# Varying an antibody Fv against the amphiphysin SH3 domain

The target was the SH3 domain of rat amphiphysin: GFLYKVETLHDFEAANSDELTLQRGDVVLVVPSDSEADQDAGWLVGVKESDWLQYRDLATYKGLFPENFTRHLE

The starting Fv, numbered sequentially along each chain, was: VH: QVQLVQSGAEVKKPGASVKVSCKASGYTFTRSYLEWVRQAPRQGLEWMGEIRPSSGRTRLNQKFKDRVTMTRDTSTSTVYMELSSLRSEDTAVYYCARPIKPGQLEYWGQGTLVTVSS VL: DIVMTQTPLSLSVTPGQPASISCRSSQSLLDDDSTILLYWYLHKPGQPPQLLIYELSNRASGVPDRFSGSGSGTDFTLKISRVEAEDVGVYYCMQVWNMIMTFGGGTKVEIK

Computed backbone of the complex, before any changes:
């Protein structure tokens, strides 16, 4: 499962395949890291809600994104 | 205690390359991006790019994209920045820095002066 | 890329007097429910840059409360309520857009 949702407040273009491209307004489902080595300070791992709704998959489309580009959703 | 220790000053001729090292200690090397920022006397501070040590992947300032290579060695907890085709305007102090989160660069190396003289 | 314009280019201040440094971005940095990704750094002679203010108005650890940051939209200000001799250096604003970090041109602060 996922831990919580965030809303993207600043556009973010992935530079690499391990990162998740986001546009302002995207909702992201934050997921646990597979290991501590995949957790960088100030970054989160997640799946866009649109990808989850289409594919029902929290593993294949996950990527890194900056935490302070987002806000927590209720 | 987080420390970033950089290689020593270098003097180069135009057209040469320079490779600056930054050895990290006091935290888990693979759990943080590292940034490179330079300070030129007339140009001020300028972000050059960043590297993710766990993967070796980078994000580079477009200005330097064709001349900068950033690498790391996880066995020595060291990142490297190599700038090629040096010009006189590349004379600067080059810093590595560790962010707490994007933009929040709380830990800095001591700096490496690179002088390019024709 | 976003351009950050600082004024003044230099500032000569009597010790104990206030100082104010302006930074203008070429496009809005957002200020509704968004975290404003605006930062202030001080570069003292012979030292690495030092983070003063992160995310608009938060002082970094160890930074005295005489430093404050504020602003919105395209206009941002760093204030030093009482300038001390140790505050000499070049002050830079910096913004993050799409993980690209852009510094302003710097404001040199001197004691007269």
């Amino acid at each position: 499962g996922f831990l919580y949702k965030v809303e993207t407040l600043h556009d973010f273009e992935a530079a690499n395949s391990d990162e998740l491209t986001l546009q302002r307004g995207d909702v992201v489902l934050v997921v646990p890291s597979d290991s501590e080595a995949d957790q960088d300070a100030g970054w989160l791992v997640g799946v866009k809600e649109s990808d989850w709704l289409q594919y029902r998959d929290l593993a294949t489309y996950k990527g890194l994104f900056p935490e302070n580009f987002t806000r927590h959703l209720e | 205690q987080v420390q970033l220790v950089q290689s020593g000053a270098e003097v180069k001729k135009p057209g040469a390359s320079v490779k600056v090292s930054c050895k990290a200690s006091g935290y888990t090397f693979t759990r943080s991006y590292l940034e490179w920022v330079r300070q030129a006397p007339r140009q001020g501070l300028e972000w050059m790019g960043e590297i993710r040590p766990s993967s070796g992947r980078t994000r580079l300032n477009q200005k330097f994209k064709d001349r900068v290579t950033m690498t790391r060695d996880t066995s020595t907890s060291t990142v490297y920045m190599e700038l090629s085709s040096l010009r006189s305007e590349d004379t600067a102090v080059y810093y590595c820095a560790r962010p707490i989160k994007p933009g929040q660069l709380e830990y800095w190396g001591q700096g490496t002066l690179v002088t390019v003289s024709s | 890329d976003i351009v950050m314009t600082q004024t003044p280019l230099s500032l000569s201040v009597t010790p104990g007097q206030p100082a104010s440094i302006s930074c203008r971005s070429s496009q809005s940095l957002l200020d509704d429910d968004s975290t404003i990704l605006l930062y202030w750094y001080l570069h003292k002679p012979g030292q690495p840059p030092q983070l003063l203010i992160y995310e608009l108005s938060n002082r970094a650890s160890g930074v005295p409360d005489r430093f404050s940051g504020s602003g919105s939209g395209t206009d941002f200000t760093l204030k030093i309520s009482r300038v001390e001799a140790e505050d000499v250096g070049v002050y830079y604003c910096m913004q993050v857009w799409n993980m690209i970090m852009t510094f302003g041109g710097g404001t040199k602060v001197e004691i007269k």

All structures and binding effects described here came from computer predictions, not from experiments.

## Round 1: glycine in place of VH Arg57, asparagine for VL Thr35, aspartate for VL Asn98, valine for VL Ile100

VH Arg57 had touched target Asn16 and Ser17, VL Thr35 target His10, and VL Asn98 target Phe12 and Glu13. VL Ile100 had no lasting contact. The prediction was unchanged binding, so the starting design remained the reference, the design to beat.

VL Asn35 added hydrogen bonds to the target backbone, while VH Gly57 gave up contacts and VL Asp98 sat near the similarly charged target Glu13. Gains and losses may have cancelled.

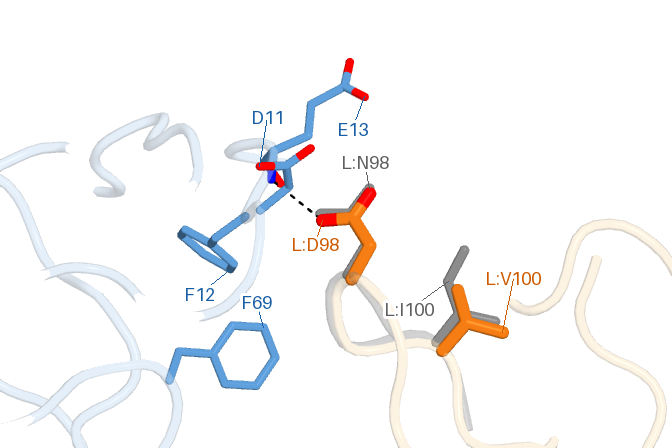
VL Asp98 and Val100 with target Phe12 and Glu13, showing old side chains in gray, new ones in orange and the target in blue. These views use one predicted model apiece and draw its polar contacts as dashes; some don't hold up in repeat predictions, and the text doesn't count them.

## Round 2: aspartate in place of VH Arg31, glycine for VH Arg57, glutamate for VL Ser34

The old side chains had met, respectively, target Glu36, Asn16 and Ser17, and Leu9 and Arg24. This binder was predicted to bind more weakly than the reference.

VH Asp31 kept a backbone hydrogen bond to target Ala41, but the salt bridge to Glu36 disappeared, as did these positions' hydrogen bonds to Ser17 and Arg24. Those losses may have added up.

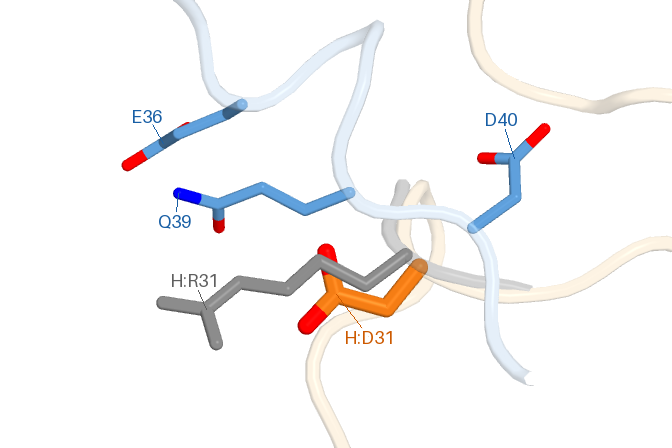
VH Asp31 with target Glu36, Gln39 and Asp40.

## Round 3: threonine in place of VH Ser32, histidine for VH Arg52, leucine for VH Arg57, threonine for VH Lys101

VH Arg52 had formed salt bridges with target Asp18 and Asp40, while VH Lys101 lay against target Asn68. With these mutations, predicted affinity fell steeply.

VH His52 touched only target Asn16, the antibody shifted, and VH Arg31 lost target Glu36 and Ala41. A shorter, mostly neutral histidine probably suited the two acids poorly, though it was not tested alone.

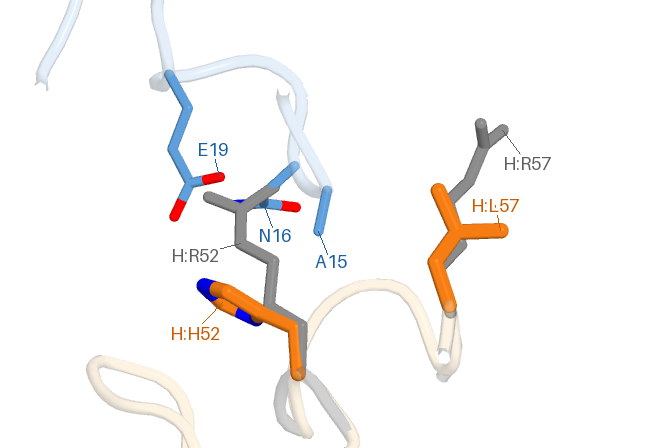
VH His52 and Leu57 with target Ala15 and Asn16, the old binder overlaid on the new pose.

## Round 4: tyrosine in place of VH Arg31, serine for VH Arg57, tryptophan for VL Asn98

The arginines had reached target Glu36, Asn16 and Ser17, and VL Asn98 had bonded to the backbone of target Glu13. The computed effect on binding was strongly unfavorable.

VH Tyr31 traded a salt bridge for a hydrogen bond to target Gln39. VL Trp98 rested on target Asp11, giving up Phe12 and Glu13. It may have been too bulky for the asparagine's place.

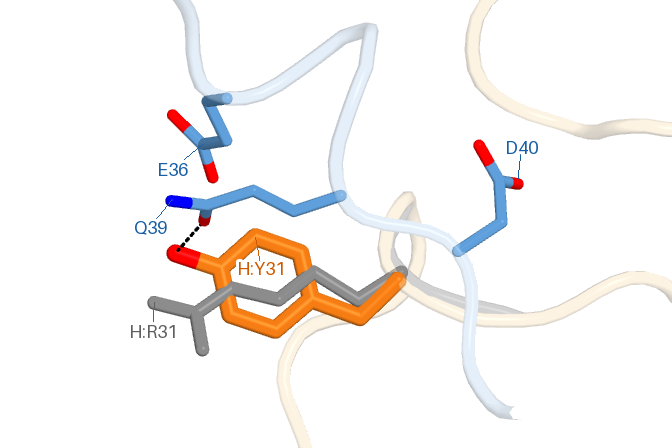
VH Tyr31 with target Glu36 and Gln39.

## Round 5: arginine in place of VH Lys101, glutamate for VL Ser34, leucine for VL Val96

The old residues had leaned on target Asn68, Leu9 and Phe69, respectively. The prediction was slightly enhanced binding, and all three mutations entered the reference.

VL Glu34 and Leu96 kept those partners, while VH Arg101 only grazed the target. Leucine might have fitted target Phe69 more snugly, but the contacts offered no clear explanation.

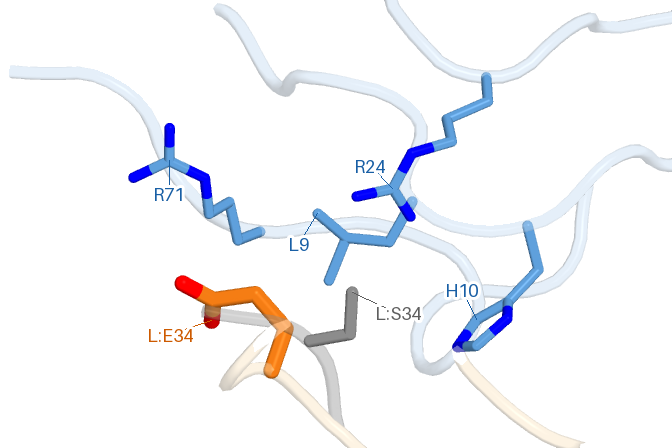
VL Glu34 with target Leu9 and Arg24.

## Round 6: aspartate in place of VH Arg31, arginine in place of VH Tyr33

VH Arg31 had touched target Glu36. VH Tyr33 had hydrogen-bonded to target Glu19 and lain against Asp40 and Trp43. This binder was predicted to bind more strongly and became the reference.

VH Arg33 retained that packing and formed salt bridges with both target Glu19 and Asp40, while VH Asp31 touched target Gln39. The likely benefit was arginine's broad, positively charged tip, which can serve two acids at once.

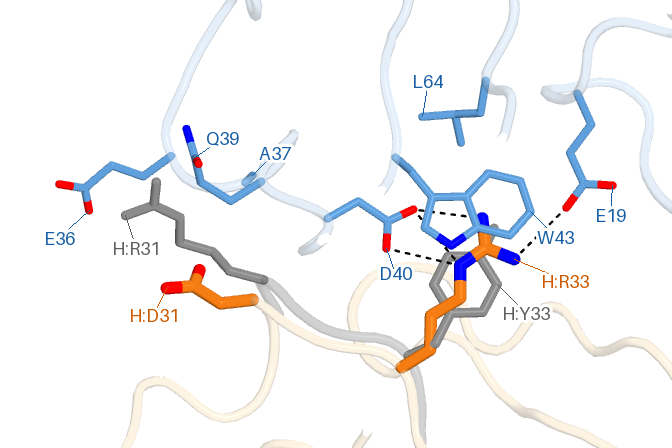
VH Arg33 and Asp31 with target Glu19, Gln39, Asp40 and Trp43.

## Round 7: arginine in place of VH Asp31, tyrosine for VH Arg57, lysine for VH Arg101

In the new reference, VH Asp31 touched target Gln39, while VH Arg57 and Arg101 paired with target Asp18 and Glu67. With the mutations, modelled affinity was preserved, and the reference stood.

Both salt bridges went, but VH Arg31 made one with target Glu36, and VH Tyr57 kept its predecessor's other contacts. These charge pairs seemed exchangeable.

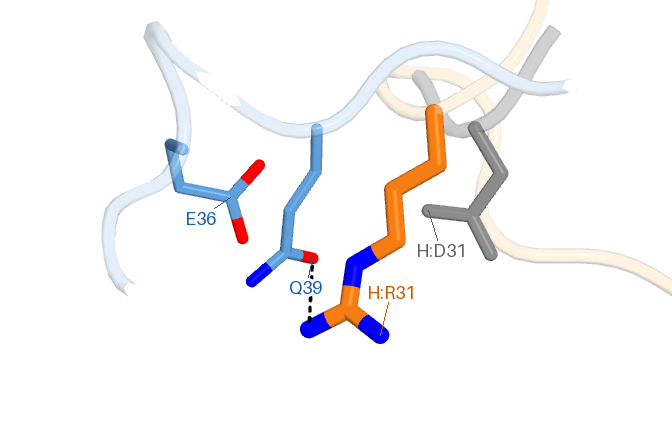
VH Arg31 with target Glu36 and Gln39.

## Round 8: lysine in place of VH Arg52, glycine for VH Arg57, valine for VL Leu30, asparagine for VL Thr35

Both arginines had paired with target Asp18, and VH Arg52 also with target Asp40. VL Leu30 had skimmed target His10, which the VL Thr35 backbone hydrogen-bonded. The computed call was slightly favorable, and all four were carried forward.

VH Lys52 kept the bridge to target Asp18, and VL Val30 settled against target His10. VL Asn35 reached target Leu9 and bonded to the backbone of Asn68 and Thr70. The VL gains perhaps outweighed the lost salt bridges.

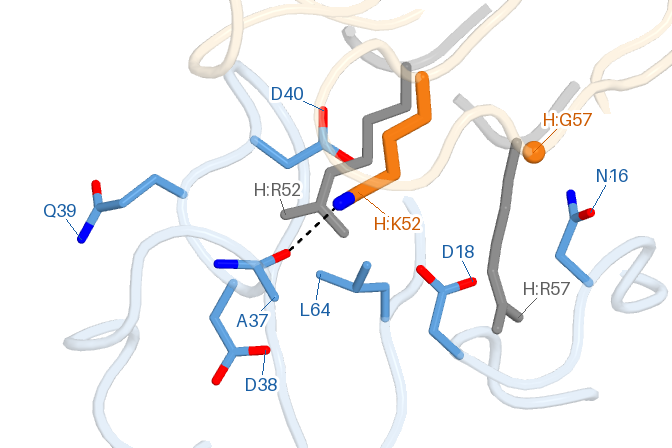
VH Lys52 and Gly57 with target Asn16, Asp18 and Asp40.

## Round 9: arginine in place of VH Gly57, serine in place of VL Asp31

The old residues had only brushed target Asn16 and Arg24, respectively. No change in binding was predicted, and neither mutation was kept.

VH Arg57 recovered its contacts with target Asn16, Ser17 and Asp18, while VL Ser31 made little contact. Even a salt bridge apparently added little here.

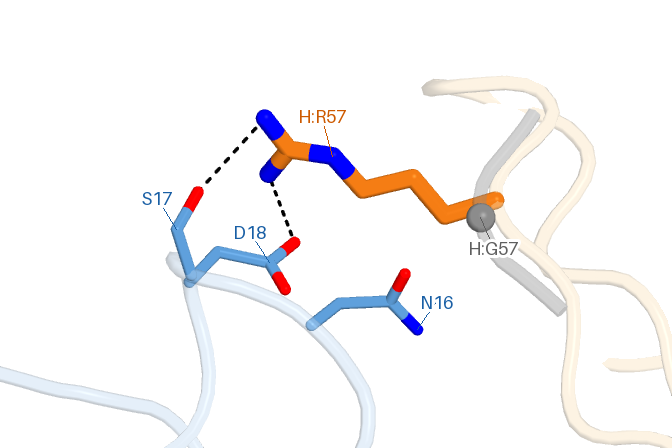
VH Arg57 with target Asn16, Ser17 and Asp18.

## Round 10: arginine in place of VH Lys52, threonine for VH Ser55, lysine for VH Arg101, aspartate for VL Asn98

VH Lys52 had paired with target Asp18, VH Arg101 had touched target Gly42, and VL Asn98 had bonded to target Glu13. This binder was expected to bind slightly more weakly than the reference.

VH Arg52 added a bridge to target Asp40, but VL Asp98 brought negative charge near target Glu13, and VL Asn35 lost its bond to target Asn68. Either might have tipped the balance.

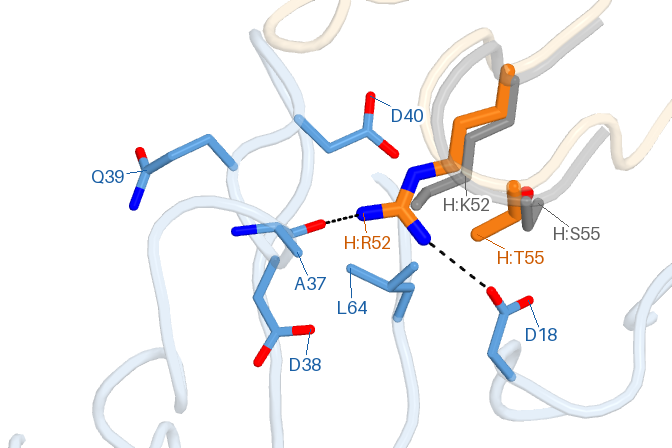
VH Arg52 and Thr55 with target Asp18 and Asp40.

## Round 11: lysine in place of VH Arg101, aspartate for VL Val30, threonine for VL Met99

The first two had touched target Gly42 and His10, while VL Met99 nestled among target Phe12, Trp43, Pro66 and Phe69. Predicted affinity held steady, leaving the reference unchanged.

VL Thr99 reached the same hydrophobic cluster, which suggested that methionine's length was dispensable. VL Asp30 let go of target His10, but neighboring VL Leu29 took over.

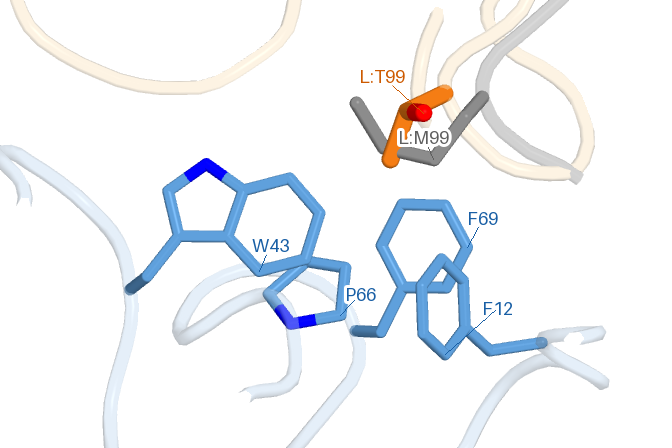
VL Thr99 with target Phe12, Trp43, Pro66 and Phe69.

## Round 12: lysine in place of VH Asp31, arginine for VH Lys52, lysine for VH Arg101, phenylalanine for VH Leu105

VH Asp31 had held target Ala41 backbone to backbone, VH Lys52 had bridged to target Asp18, and VH Leu105 had no stable partner. The computed call was neutral, and nothing was adopted.

VH Lys31 and Arg52 gained salt bridges with target Glu36 and Asp40. Ion pairs must repay the cost of shedding water, which may be why these brought no net benefit.

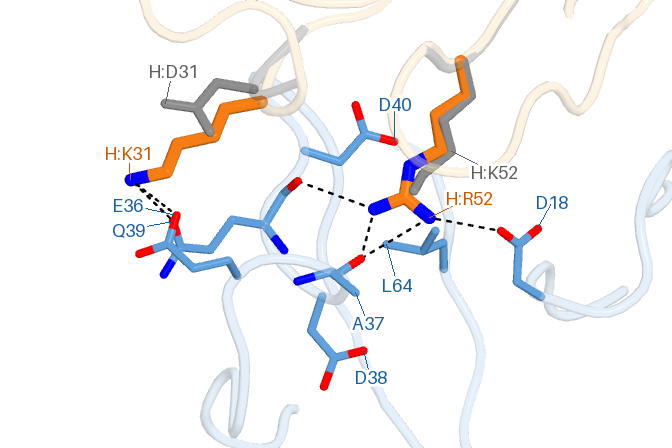
VH Arg52 and Lys31 with target Asp18, Glu36 and Asp40.

## Round 13: arginine in place of both VH Asp31 and Lys52, serine for VL Asp31, aspartate for VL Asn98

The VH residues had bonded to target Ala41, Asp18 and Ala37. VL Asp31 had grazed target Arg24, and VL Asn98 had held target Glu13. The prediction showed no effect on binding, so the reference stayed.

Both arginines hydrogen-bonded to target Gln39, while VL Asp98 again approached the negative target Glu13. Small opposing effects possibly evened out.

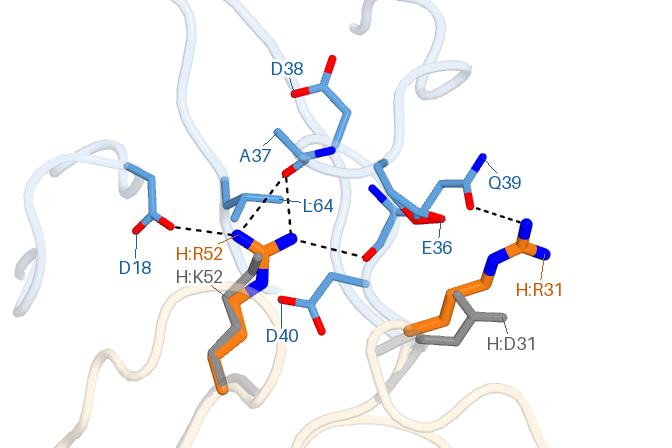
VH Arg52 and Arg31 with target Asp18, Gln39 and Asp40.

## Round 14: arginine in place of VH Asp31, threonine for VH Arg33, lysine for VH Arg101

VH Arg33 had linked target Glu19 and Asp40 while resting on Trp43, and the other two had met target Ala41 and Gly42. This binder was predicted to bind far more weakly than the reference.

VH Thr33 hardly reached the target, although VH Lys52 picked up target Glu19. The other two mutations had appeared together in neutral round 7, making the loss of VH Arg33 the probable cause.

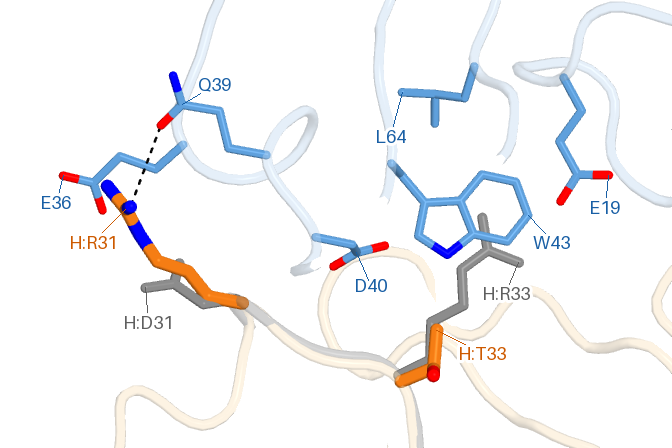
VH Arg31 and Thr33 with target Glu19, Glu36, Asp40 and Trp43.

## Round 15: arginine in place of VH Lys52, alanine for VH Pro53, serine for VL Glu34, isoleucine for VL Asn35

VH Lys52 had paired with target Asp18, and VL Asn35 had bonded to target Asn68 and Thr70. The others made little contact. Computed affinity was maintained, as was the reference.

VL Ile35 lost those side-chain hydrogen bonds but kept its backbone bond to target His10. New links from VH Arg52 to target Asp40 and from VL Ser34 to target Arg71 may have compensated.

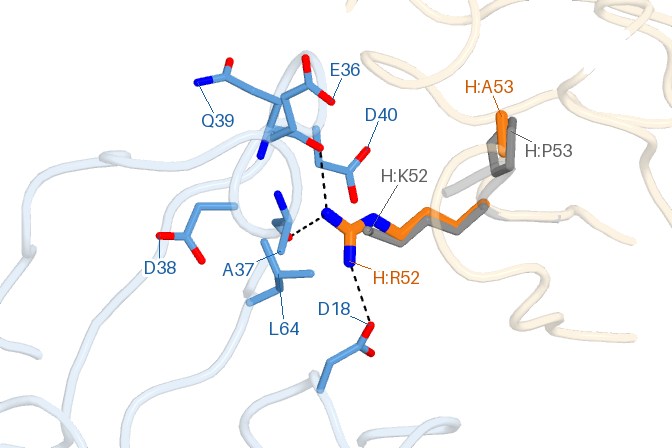
VH Arg52 and Ala53 with target Asp18 and Asp40.

## Round 16: tyrosine in place of VH Arg33, glycine in place of VL Asn35

The arginine had bridged target Glu19 and Asp40, and the asparagine had engaged target Leu9, His10, Asn68 and Thr70. The predicted effect was strongly unfavorable.

VH Tyr33 kept the packing but offered just a hydrogen bond instead of the salt bridges. VL Gly35 retained only its backbone bond to target His10. Both losses could have contributed.

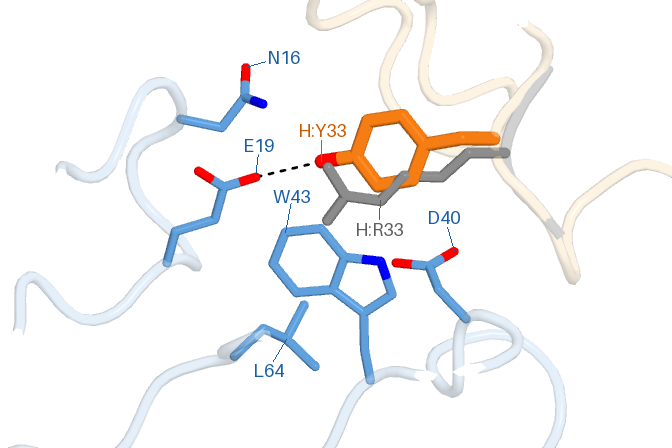
VH Tyr33 with target Glu19, Asp40 and Trp43.

## Round 17: tyrosine in place of VH Arg33, lysine for VH Arg101, methionine for VL Leu96

VH Arg33 had held the same two acids, with VH Arg101 against target Gly42 and VL Leu96 against target Phe69. The prediction was greatly reduced binding.

VL Met96 still touched target Phe69. VH Tyr33 hydrogen-bonded to target Asn16 and Glu19 but left Asp40, and VH Asp31 lost target Ala41. With VL Asn35 intact this time, suspicion again fell on the missing VH Arg33.

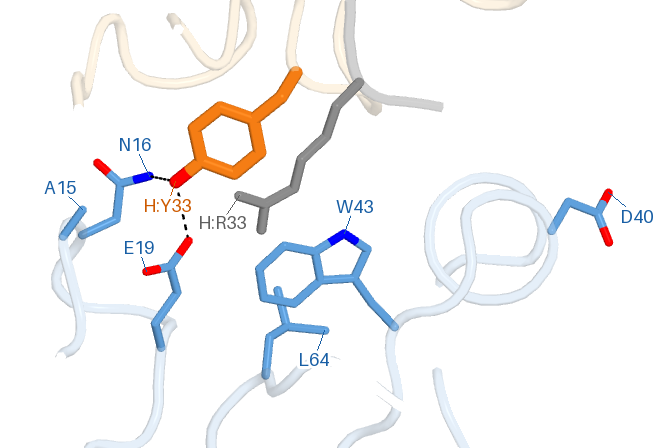
VH Tyr33 with target Asn16, Glu19 and Trp43.

## Round 18: lysine in place of VH Arg101, aspartate in place of VL Asn98

The old residues had contacted target Gly42 and the Glu13 backbone. This binder was modelled to bind about as strongly as the reference, which was retained.

Both contacts survived, suggesting that repulsion from target Glu13 was mild and did not alone explain round 10.

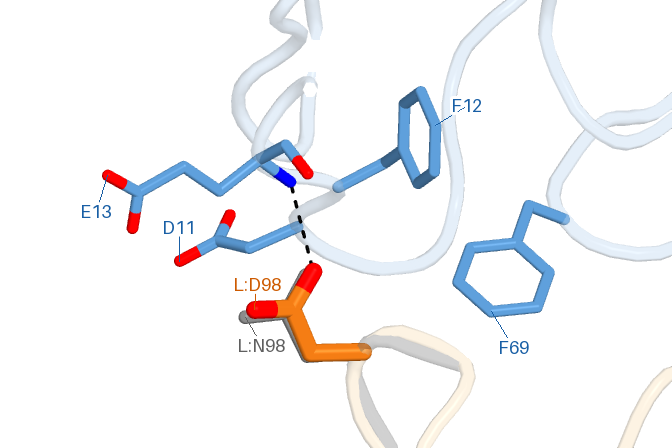
VL Asp98 with target Phe12 and Glu13.

## The final design and what the predictions favored

The best design came from round 8 and was predicted to bind far better than the start. It carried VH Asp31, Arg33, Lys52, Gly57 and Arg101, with VL Val30, Glu34, Asn35 and Leu96.

Its sequence was: VH: QVQLVQSGAEVKKPGASVKVSCKASGYTFTDSRLEWVRQAPRQGLEWMGEIKPSSGGTRLNQKFKDRVTMTRDTSTSTVYMELSSLRSEDTAVYYCARPIRPGQLEYWGQGTLVTVSS VL: DIVMTQTPLSLSVTPGQPASISCRSSQSLVDDDENILLYWYLHKPGQPPQLLIYELSNRASGVPDRFSGSGSGTDFTLKISRVEAEDVGVYYCMQLWNMIMTFGGGTKVEIK

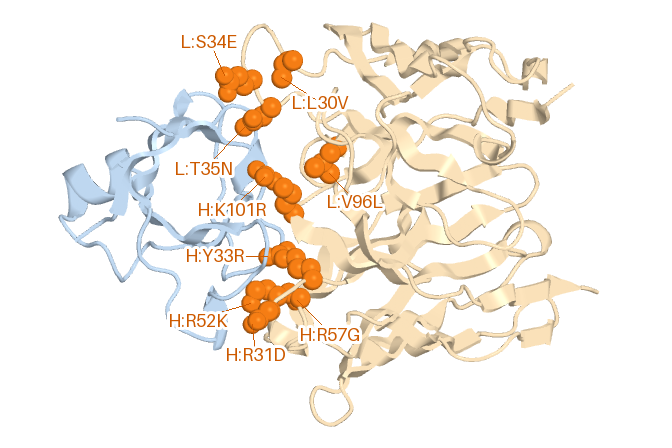
The final complex, with the target pale blue, the binder pale orange and side chains differing from the start as orange spheres.

Above all, the predictions favored arginine at VH 33, pairing with target Glu19 and Asp40 beside Trp43. They also favored a long, positive side chain at VH 52, either lysine or arginine, facing target Asp18. Charge seemed to matter much less at VH 31 and 57.

The target's hydrophobic patch of Phe12, Trp43, Pro66 and Phe69 was covered by VL Leu96 and Met99, with threonine tolerated at the latter, and by VH Pro102 and VL Leu37, which were never varied. Asparagine at VL 35 offered hydrogen bonds to the target backbone, although a variant with isoleucine did as well.

The clearest things to avoid in the predictions were tyrosine and threonine at VH 33. Histidine at VH 52, glycine at VL 35 and bulky aromatics at VH 31 and VL 98 also accompanied large predicted losses, though always alongside other mutations.